Client: The target is a DUF6504 domain-containing protein from the Microgenomates group: MYEEINERVTVVAVFKNGHALPYLFNWRGRKYRVEEVNLEHEERRGDELLFCYSISAGGNAYELSFNNRHLVWTLERVWQ

The starting nanobody, numbered sequentially along its chain, is: QVQLQESGGGLVQPGGSLRLSCAASGRIPSSYGMSWFRQAPGKEREFVAVASRSGGGTFYADSVQGRFTVSRDDAKNTVYLQMNSLKPEDTAVYYCAIGRFGRKEKYMEYWGQGTQVTVSA

In silico complex, binder last:
């Protein structure tokens, strides 16, 4: 059961070997620690490439996306 | 609706190899992972491996790391599990599953009916 969110979020990410890994994100004034990355994939939206991460934080699941062109992170979906 | 069909199960000797396939009917969103789970008699179903869409990653349970390889052919909507160096403890019904959040059973949205793998001494 997913809720679509589609909100800009602030993410602390680690870049290693040319690869971004999200570590913390701030959503609606709360900080969430990324406990586990469950899936990664790339998604093309028009001319843009998004780097997408399915992650666990605090017993819930979240999908984050990173737009490499605009250098922004979005919280796409939350499992509740 | 997506339907999943596993194939390739069977009886194999310890140390042998087996390749499982799972074909999905219908459209799979690009954000979905294709996963393998297994359930041995008397045990809970456990995660084995997941393949993200092309360009993403693969993830494995510790018990199969280095022995099993998951891959997928996105054009055919098919995920494969190459199982090498099989052990009797790998004996189980293997299930194909898909979902957005991978790795854990509670995140899977569609399941196959399973295929039996038996590794007999």
């Amino acid at each position: 059961m997913y809720e679509e969110i589609n909100e800009r979020v602030t993410v602390v990410a680690v870049f290693k070997n040319g690869h971004a890994l999200p570590y913390l994100f701030n959503w609606r004034g709360r900080k969430y620690r990324v406990e586990e990355v469950n899936l990664e994939h790339e998604e093309r939206r028009g001319d843009e490439l998004l780097f997408c991460y399915s992650i666990s934080a605090g017993g819930n699941a979240y999908e984050l996306s990173f737009n490499n062109r605009h250098l922004v992170w979005t919280l796409e979906r939350v499992w509740q | 609706q997506v339907q999943l069909q596993e194939s390739g199960g069977g009886l194999v000797q310890p140390g042998g190899s087996l390749r499982l396939s799972c074909a999905a009917s219908g459209r799979i969103p690009s954000s979905y992972g294709m996963s393998w789970f297994r359930q041995a008699p008397g045990k809970e179903r456990e995660f084995v491996a997941v393949a993200s869409r092309s360009g993403g990653g693969t993830f494995y349970a510790d018990s199969v790391q280095g022995r099993f390889t998951v891959s997928r052919d996105d054009a055919k909507n098919t995920v494969y599990l190459q199982m090498n160096s099989l052990k009797p403890e790998d004996t189980a019904v293997y299930y194909c599953a898909i979902g957005r959040f991978g790795r854990k059973e509670k995140y899977m949205e569609y399941w196959g009916q399973g295929t039996q793998v038996t590794v007999s001494a």

Consultant: All structures and binding effects here are computed predictions, not experimental findings.

Client: The first trial makes Ser31Arg and Gly57Arg in the binder. What happens?

Consultant: Ser31 in CDR1 rests against target His41, and Gly57 in CDR2 grazes target Glu40. Predicted affinity rises, and this design becomes the template for further changes. Arg31 forms salt bridges with target Glu43, Glu63 and Glu76, and Arg57 with Glu40. These pairings probably outweigh repulsion from nearby target Arg45 and Arg77, though neither change is tested alone.

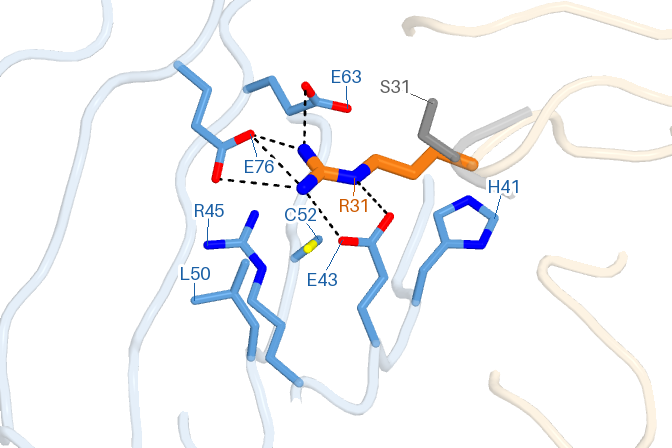
Ser31Arg, old side chain gray and new orange, with target residues including Glu43, Glu63 and Glu76 in blue. Here and below, any dashes link polar atoms that lie close in one sampled model; the text counts only contacts that most of the models share.

Client: What about Ser52Thr with Lys106Trp?

Consultant: Ser52 in CDR2 hydrogen-bonds to the backbone of target Glu40, while Lys106 in CDR3 brushes target Gly59 and Trp79. The pair scores far below the template, with no reliable binding arrangement. Threonine's extra methyl may disturb that bond, or tryptophan may not fit.

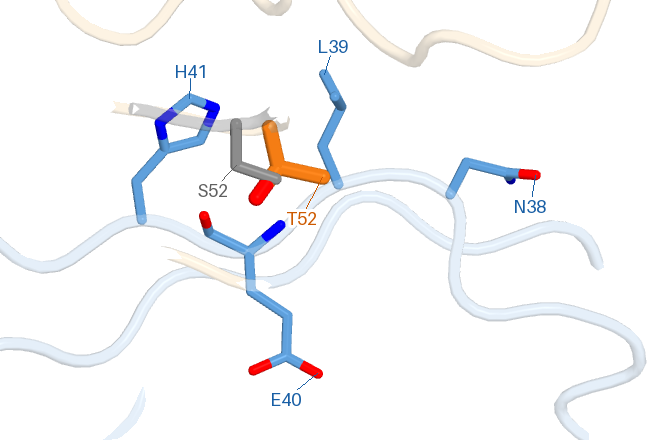
Ser52Thr laid onto the template's pose, near target Leu39, Glu40 and His41.

Client: And Arg103Lys with Tyr107Trp, both in CDR3?

Consultant: Arg103 pairs with target Glu36 and touches Asn38; Tyr107 lies against target Ala61 and Trp79. This design ranks higher and becomes the template. Lys103 keeps the salt bridge and hydrogen-bonds to the backbone of target Val37, while Trp107 meets the same partners as tyrosine. A broader ring or a better-placed charge could explain the gain.

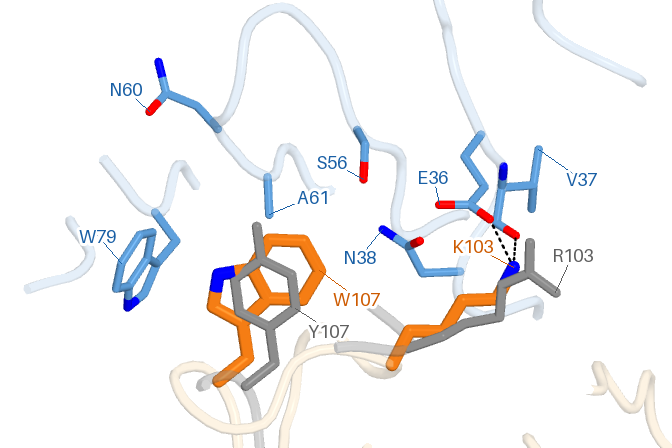
Tyr107Trp and Arg103Lys with target Glu36, Val37, Ala61 and Trp79.

Client: How do Gly33Tyr and Arg100Glu fare?

Consultant: Gly33 in CDR1 just reaches target Leu39, and Arg100 in CDR3 lies against target Glu63 and Arg77. The combination is predicted to be severely damaging, and no dependable complex emerges. Glutamate may be repelled by target Glu63, and tyrosine may need room that glycine does not.

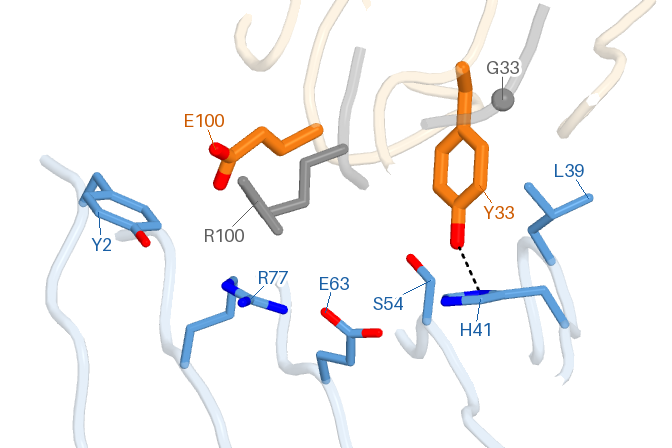
Arg100Glu and Gly33Tyr with target Leu39, Glu63 and Arg77.

Client: What of Lys106Val with Trp107His?

Consultant: Both old residues touch target Trp79, and Trp107 also meets target Ala61. The changes are predicted to be tolerated, without a gain, so the template stays. Both replacements still contact Trp79, which may be enough despite the lost Ala61 contact.

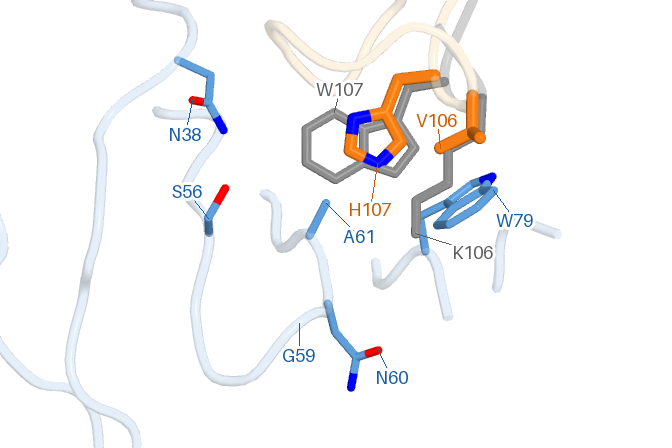
Trp107His and Lys106Val with target Ala61 and Trp79.

Client: Suppose the changes are Arg31Lys and Trp107Met?

Consultant: Arg31 bridges target Glu43, Glu63 and Glu76, and Trp107 covers target Ala61 and Trp79. Predicted affinity falls. Methionine keeps both partners, but lysine reaches only Glu43 among the glutamates. Arginine's broad charged tip probably suits this cluster better, although methionine may share the blame.

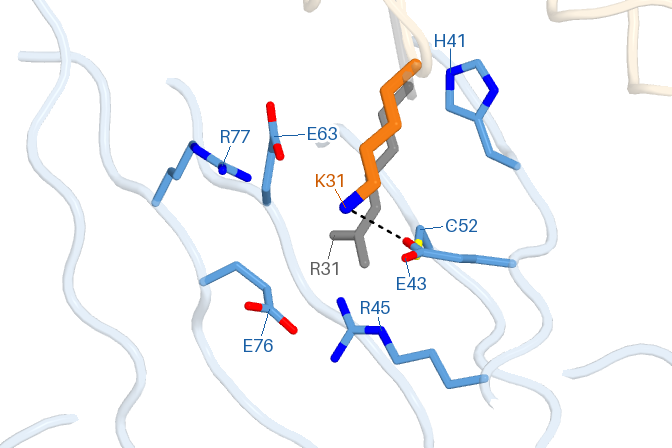
Arg31Lys with target His41, Glu43, Glu63 and Glu76.

Client: What does Phe101Tyr do alone?

Consultant: Phe101 in CDR3 sits among target Tyr2, Ala61, Arg77 and Trp79, its backbone bonded to target Ser54. The variant ranks lower. Tyrosine gains a hydrogen bond to target Glu63 but loses the backbone bond and the Tyr2 and Arg77 contacts. Accommodating the hydroxyl may shift the ring unfavorably.

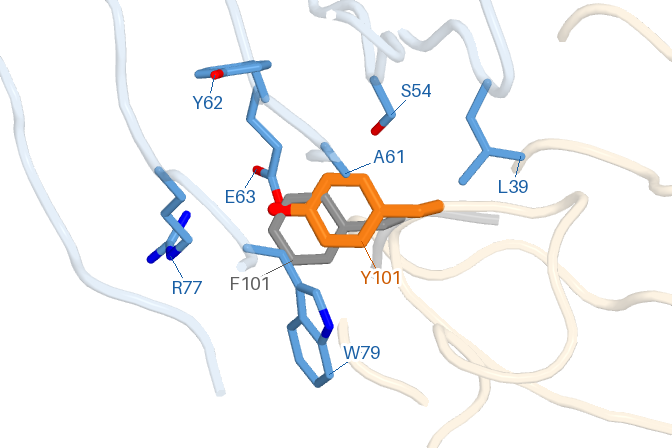
Phe101Tyr with target Ser54, Ala61, Glu63 and Trp79.

Client: And Phe101His?

Consultant: Starting from those same phenylalanine contacts, this scores about level with the template and is not kept. Histidine retains target Ala61 and Trp79, and the backbone of binder Arg100 takes over bonding to target Ser54. That handover also occurs with tyrosine, so ring size may be what separates the two.

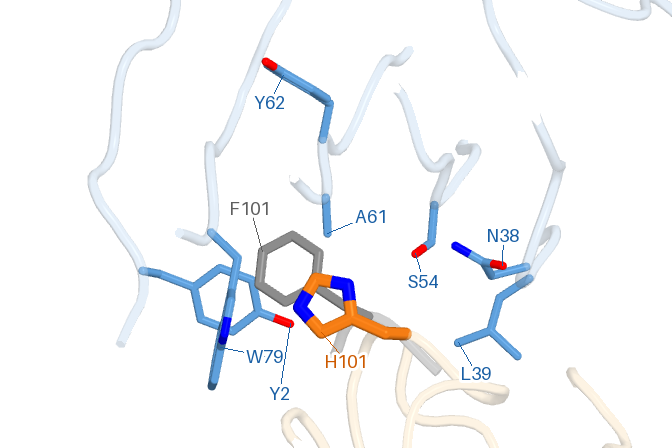
Phe101His with target Ser54, Ala61 and Trp79.

Client: What happens with Arg53Trp?

Consultant: Arg53 in CDR2 makes only glancing contact with target His41. Predicted affinity rises sharply, making this the template. Trp53 lies against target His41 and Glu43, and binder Arg57 gains a backbone-to-backbone hydrogen bond with target Glu40. Binder Arg31 loses its bond to His41 and its contact with target Cys52, but the broad ring apparently more than compensates.

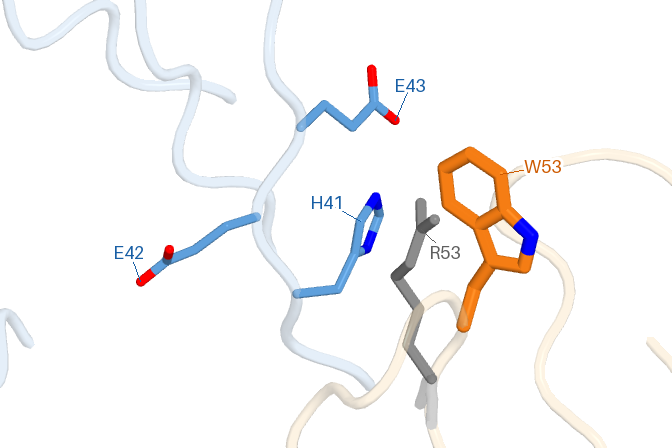
Arg53Trp with target His41, Glu42 and Glu43.

Client: How about Glu109Asp?

Consultant: Glu109 in CDR3 hardly reaches target Tyr2. Predicted affinity is essentially unchanged, and the template stays. The shorter aspartate has no lasting target contact, suggesting a peripheral position.

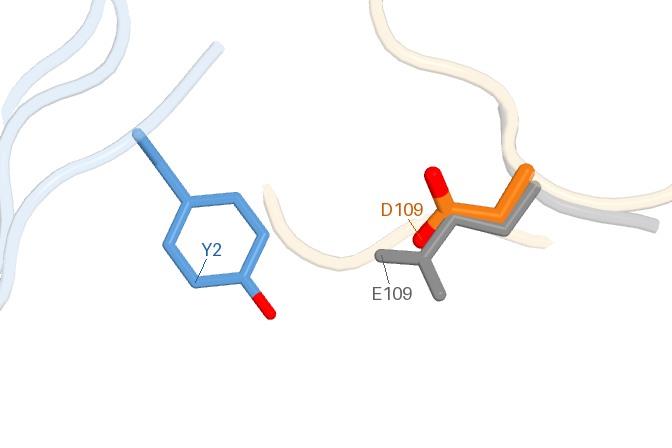
Glu109Asp with target Tyr2.

Client: And Gly99Phe with Lys106Arg?

Consultant: Gly99 in CDR3 skims target Leu39, and Lys106 leans on target Trp79. This ranks far lower, and the binder cannot be placed reliably. Arginine preserves the charge, so crowding by phenylalanine is the likelier cause, though the trial does not isolate it.

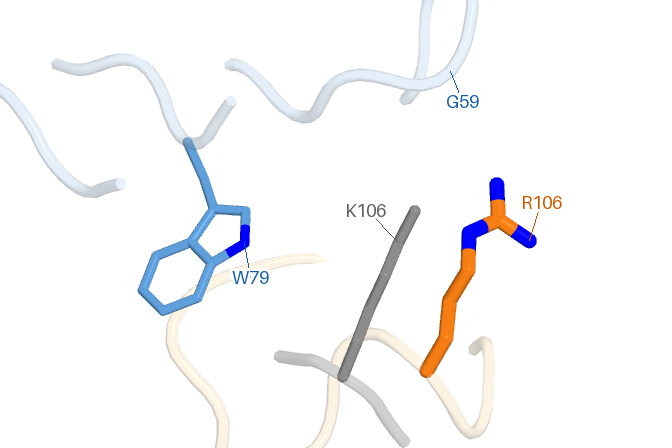
Lys106Arg with target Gly59 and Trp79.

Client: What follows from Gly102Val and Lys103Arg?

Consultant: Gly102 in CDR3 lightly touches target Asn38 and Leu39; Lys103 engages target Glu36, Val37 and Asn38. Predicted affinity falls steeply, with no trustworthy structure. Earlier designs accommodate Arg103, so suspicion rests on valine, which may crowd the interface or restrict the loop's shape.

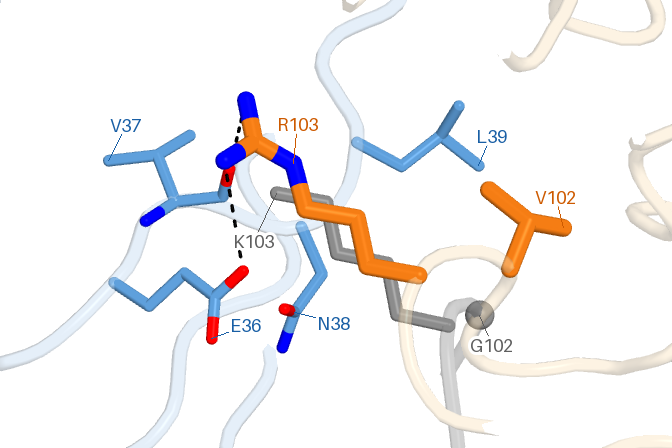
Lys103Arg and Gly102Val with target Glu36, Val37, Asn38 and Leu39.

Client: What if the binder's Ser54Gly accompanies Phe101His?

Consultant: Binder Ser54 in CDR2 grazes target Glu42, while Phe101 contacts target Tyr2, Ala61, Tyr62, Glu63, Arg77 and Trp79. The pair is predicted to be tolerated but is not carried forward. Glycine makes no stable contact; histidine keeps Ala61 and Trp79 and hydrogen-bonds to target Ser54, perhaps offsetting its reduced packing.

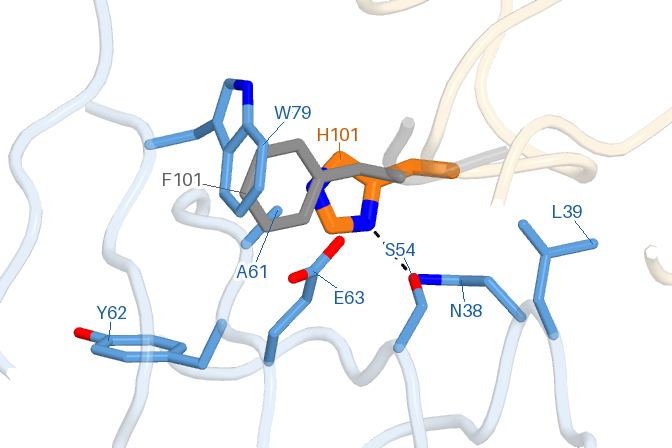
Phe101His with target Ser54, Ala61, Tyr62 and Trp79.

Client: How do Phe59Gly and Arg100Ser compare with the template?

Consultant: Phe59 in CDR2 covers target Val37 through Glu40, and Arg100 forms a salt bridge with target Glu63. The variant scores far below the template and yields no convincing complex. Losing the ring, the charge or both probably removes important support.

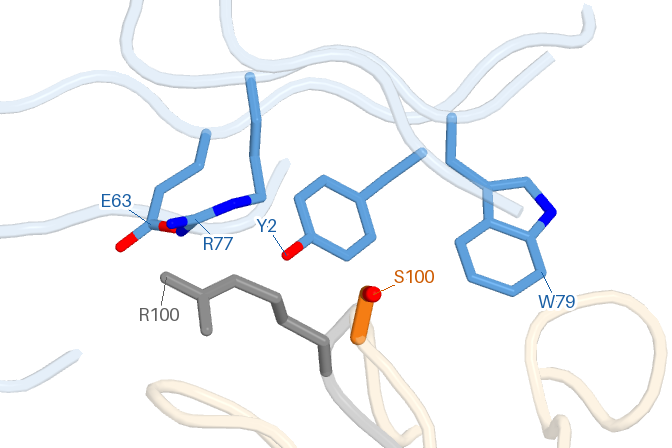
Arg100Ser with target Tyr2, Glu63, Arg77 and Trp79.

Client: And Ser54Tyr with Phe59Trp?

Consultant: Binder Ser54 just reaches target Glu42, and Phe59 spans that same Val37 to Glu40 stretch. Predicted affinity is much lower. Both new residues keep those partners, while binder Lys103 loses packing against target Glu36, and binder Trp107 against target Asn38. Added bulk may be responsible, but these modest shifts do not explain so large a drop.

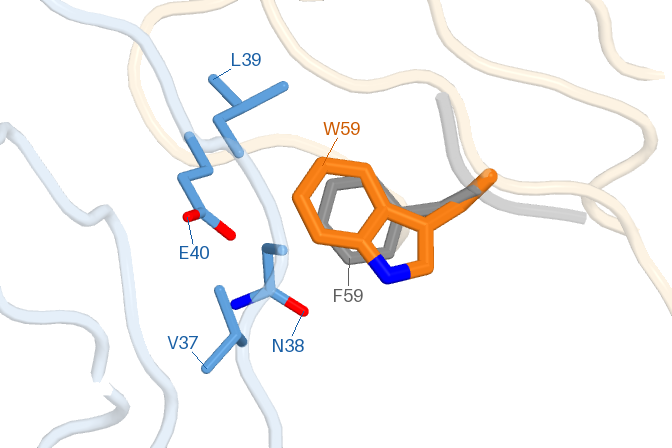
Phe59Trp with target Val37, Asn38, Leu39 and Glu40.

Client: What does Gly56His do?

Consultant: Gly56 in CDR2 brushes target Glu40 and His41. The change is predicted to be strongly damaging. Histidine finds no steady partner, binder Trp53 loses target His41 and Glu43, and binder Arg57 loses its backbone bond to Glu40. Although other bonds to His41 form, glycine seems to permit a loop shape that seats both residues.

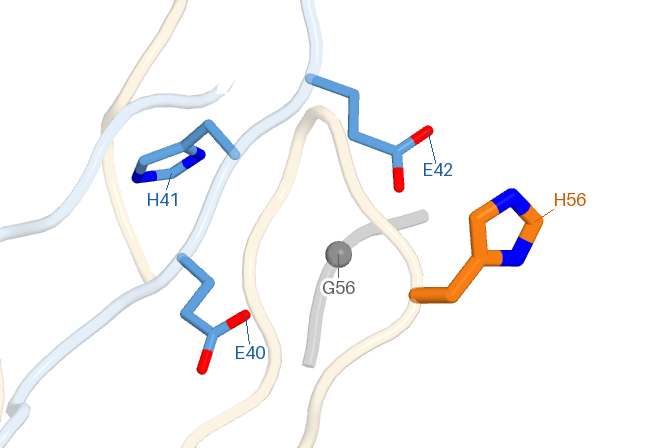
Gly56His with target Glu40, His41 and Glu42.

Client: What about the binder's Ser54Gly by itself?

Consultant: The serine has only its faint contact with target Glu42. The variant ranks alongside the template, which stays. Glycine has no persistent contact, so this side chain probably contributes little.

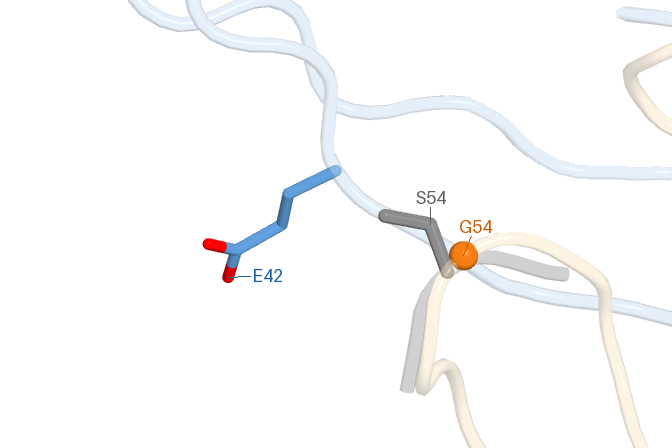
Ser54Gly with target Glu42.

Client: And Gly99Tyr?

Consultant: Gly99 sits at the edge of target Leu39. Predicted affinity falls a long way, and no reliable arrangement appears. This single change supports the inference that a large ring does not fit here, consistent with the phenylalanine trial.

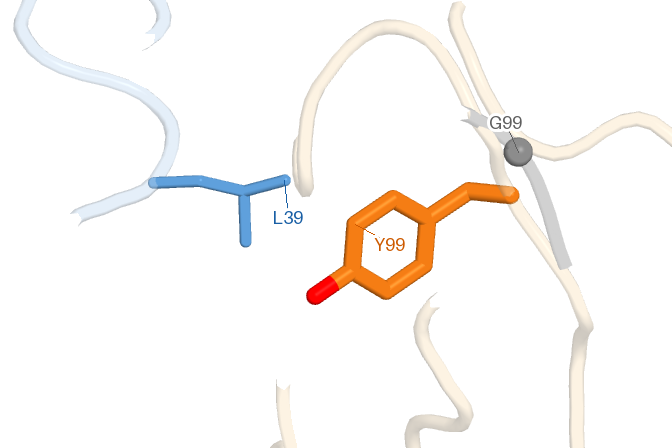
Gly99Tyr with target Leu39.

Client: How does Phe101Gln with Gly102His fare?

Consultant: Phe101 occupies the patch around target Ala61 and Trp79, and Gly102 skims target Asn38 and Leu39. This ranks far lower, without a dependable complex. Losing the ring may matter, as may replacing Gly102, which the trial with valine also implicates.

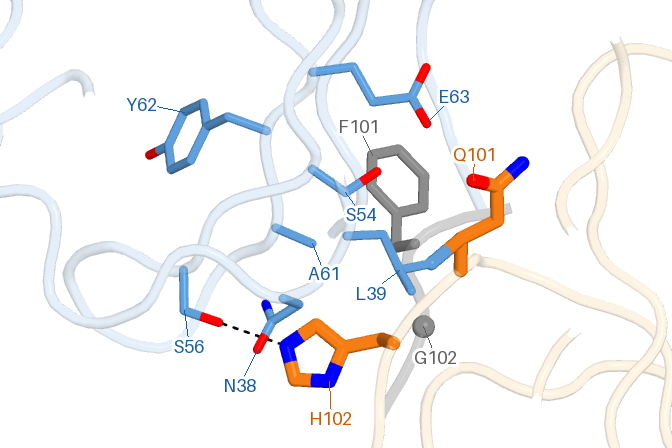
Phe101Gln and Gly102His with target Asn38, Leu39, Ala61 and Tyr62.

Client: Which design is best overall?

Consultant: The template carrying Ser31Arg, Arg53Trp, Gly57Arg, Arg103Lys and Tyr107Trp. Its predicted affinity is far higher than the starting design's, and its interface is modelled with confidence: QVQLQESGGGLVQPGGSLRLSCAASGRIPSRYGMSWFRQAPGKEREFVAVASWSGGRTFYADSVQGRFTVSRDDAKNTVYLQMNSLKPEDTAVYYCAIGRFGKKEKWMEYWGQGTQVTVSA

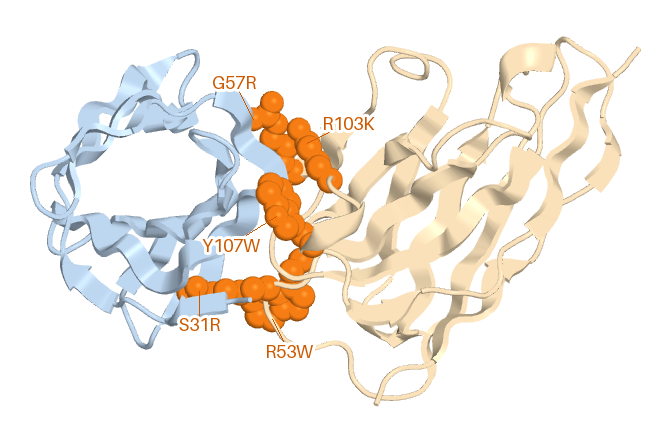
The final complex, target pale blue and binder pale orange, with side chains that differ from the start as orange spheres.

Client: What does this target want from a binder?

Consultant: The predictions favor positive side chains facing the target's glutamates: binder Arg31 at Glu43, Glu63 and Glu76, Arg57 at Glu40, Arg100 at Glu63, and Lys103 at Glu36.

They also favor aromatic rings against the target's strands. Binder Trp53 on target His41 and Glu43 gives the clearest single gain. Binder Phe59 covers target Val37 through Glu40, while Phe101 and Trp107 share target Ala61 and Trp79. Histidine is tolerated at 101 or 107, but tyrosine is disfavored at 101.

Binder Gly56 and Gly99 are best left small, as probably are Gly33 and Gly102. Paired changes also argue, less firmly, against replacing Arg31, Phe59, Arg100 or the backbone-bonding Ser52. Binder positions 54, 106 and 109 accept smaller residues, but the predictions give no support for adding bulk at 54 or 106.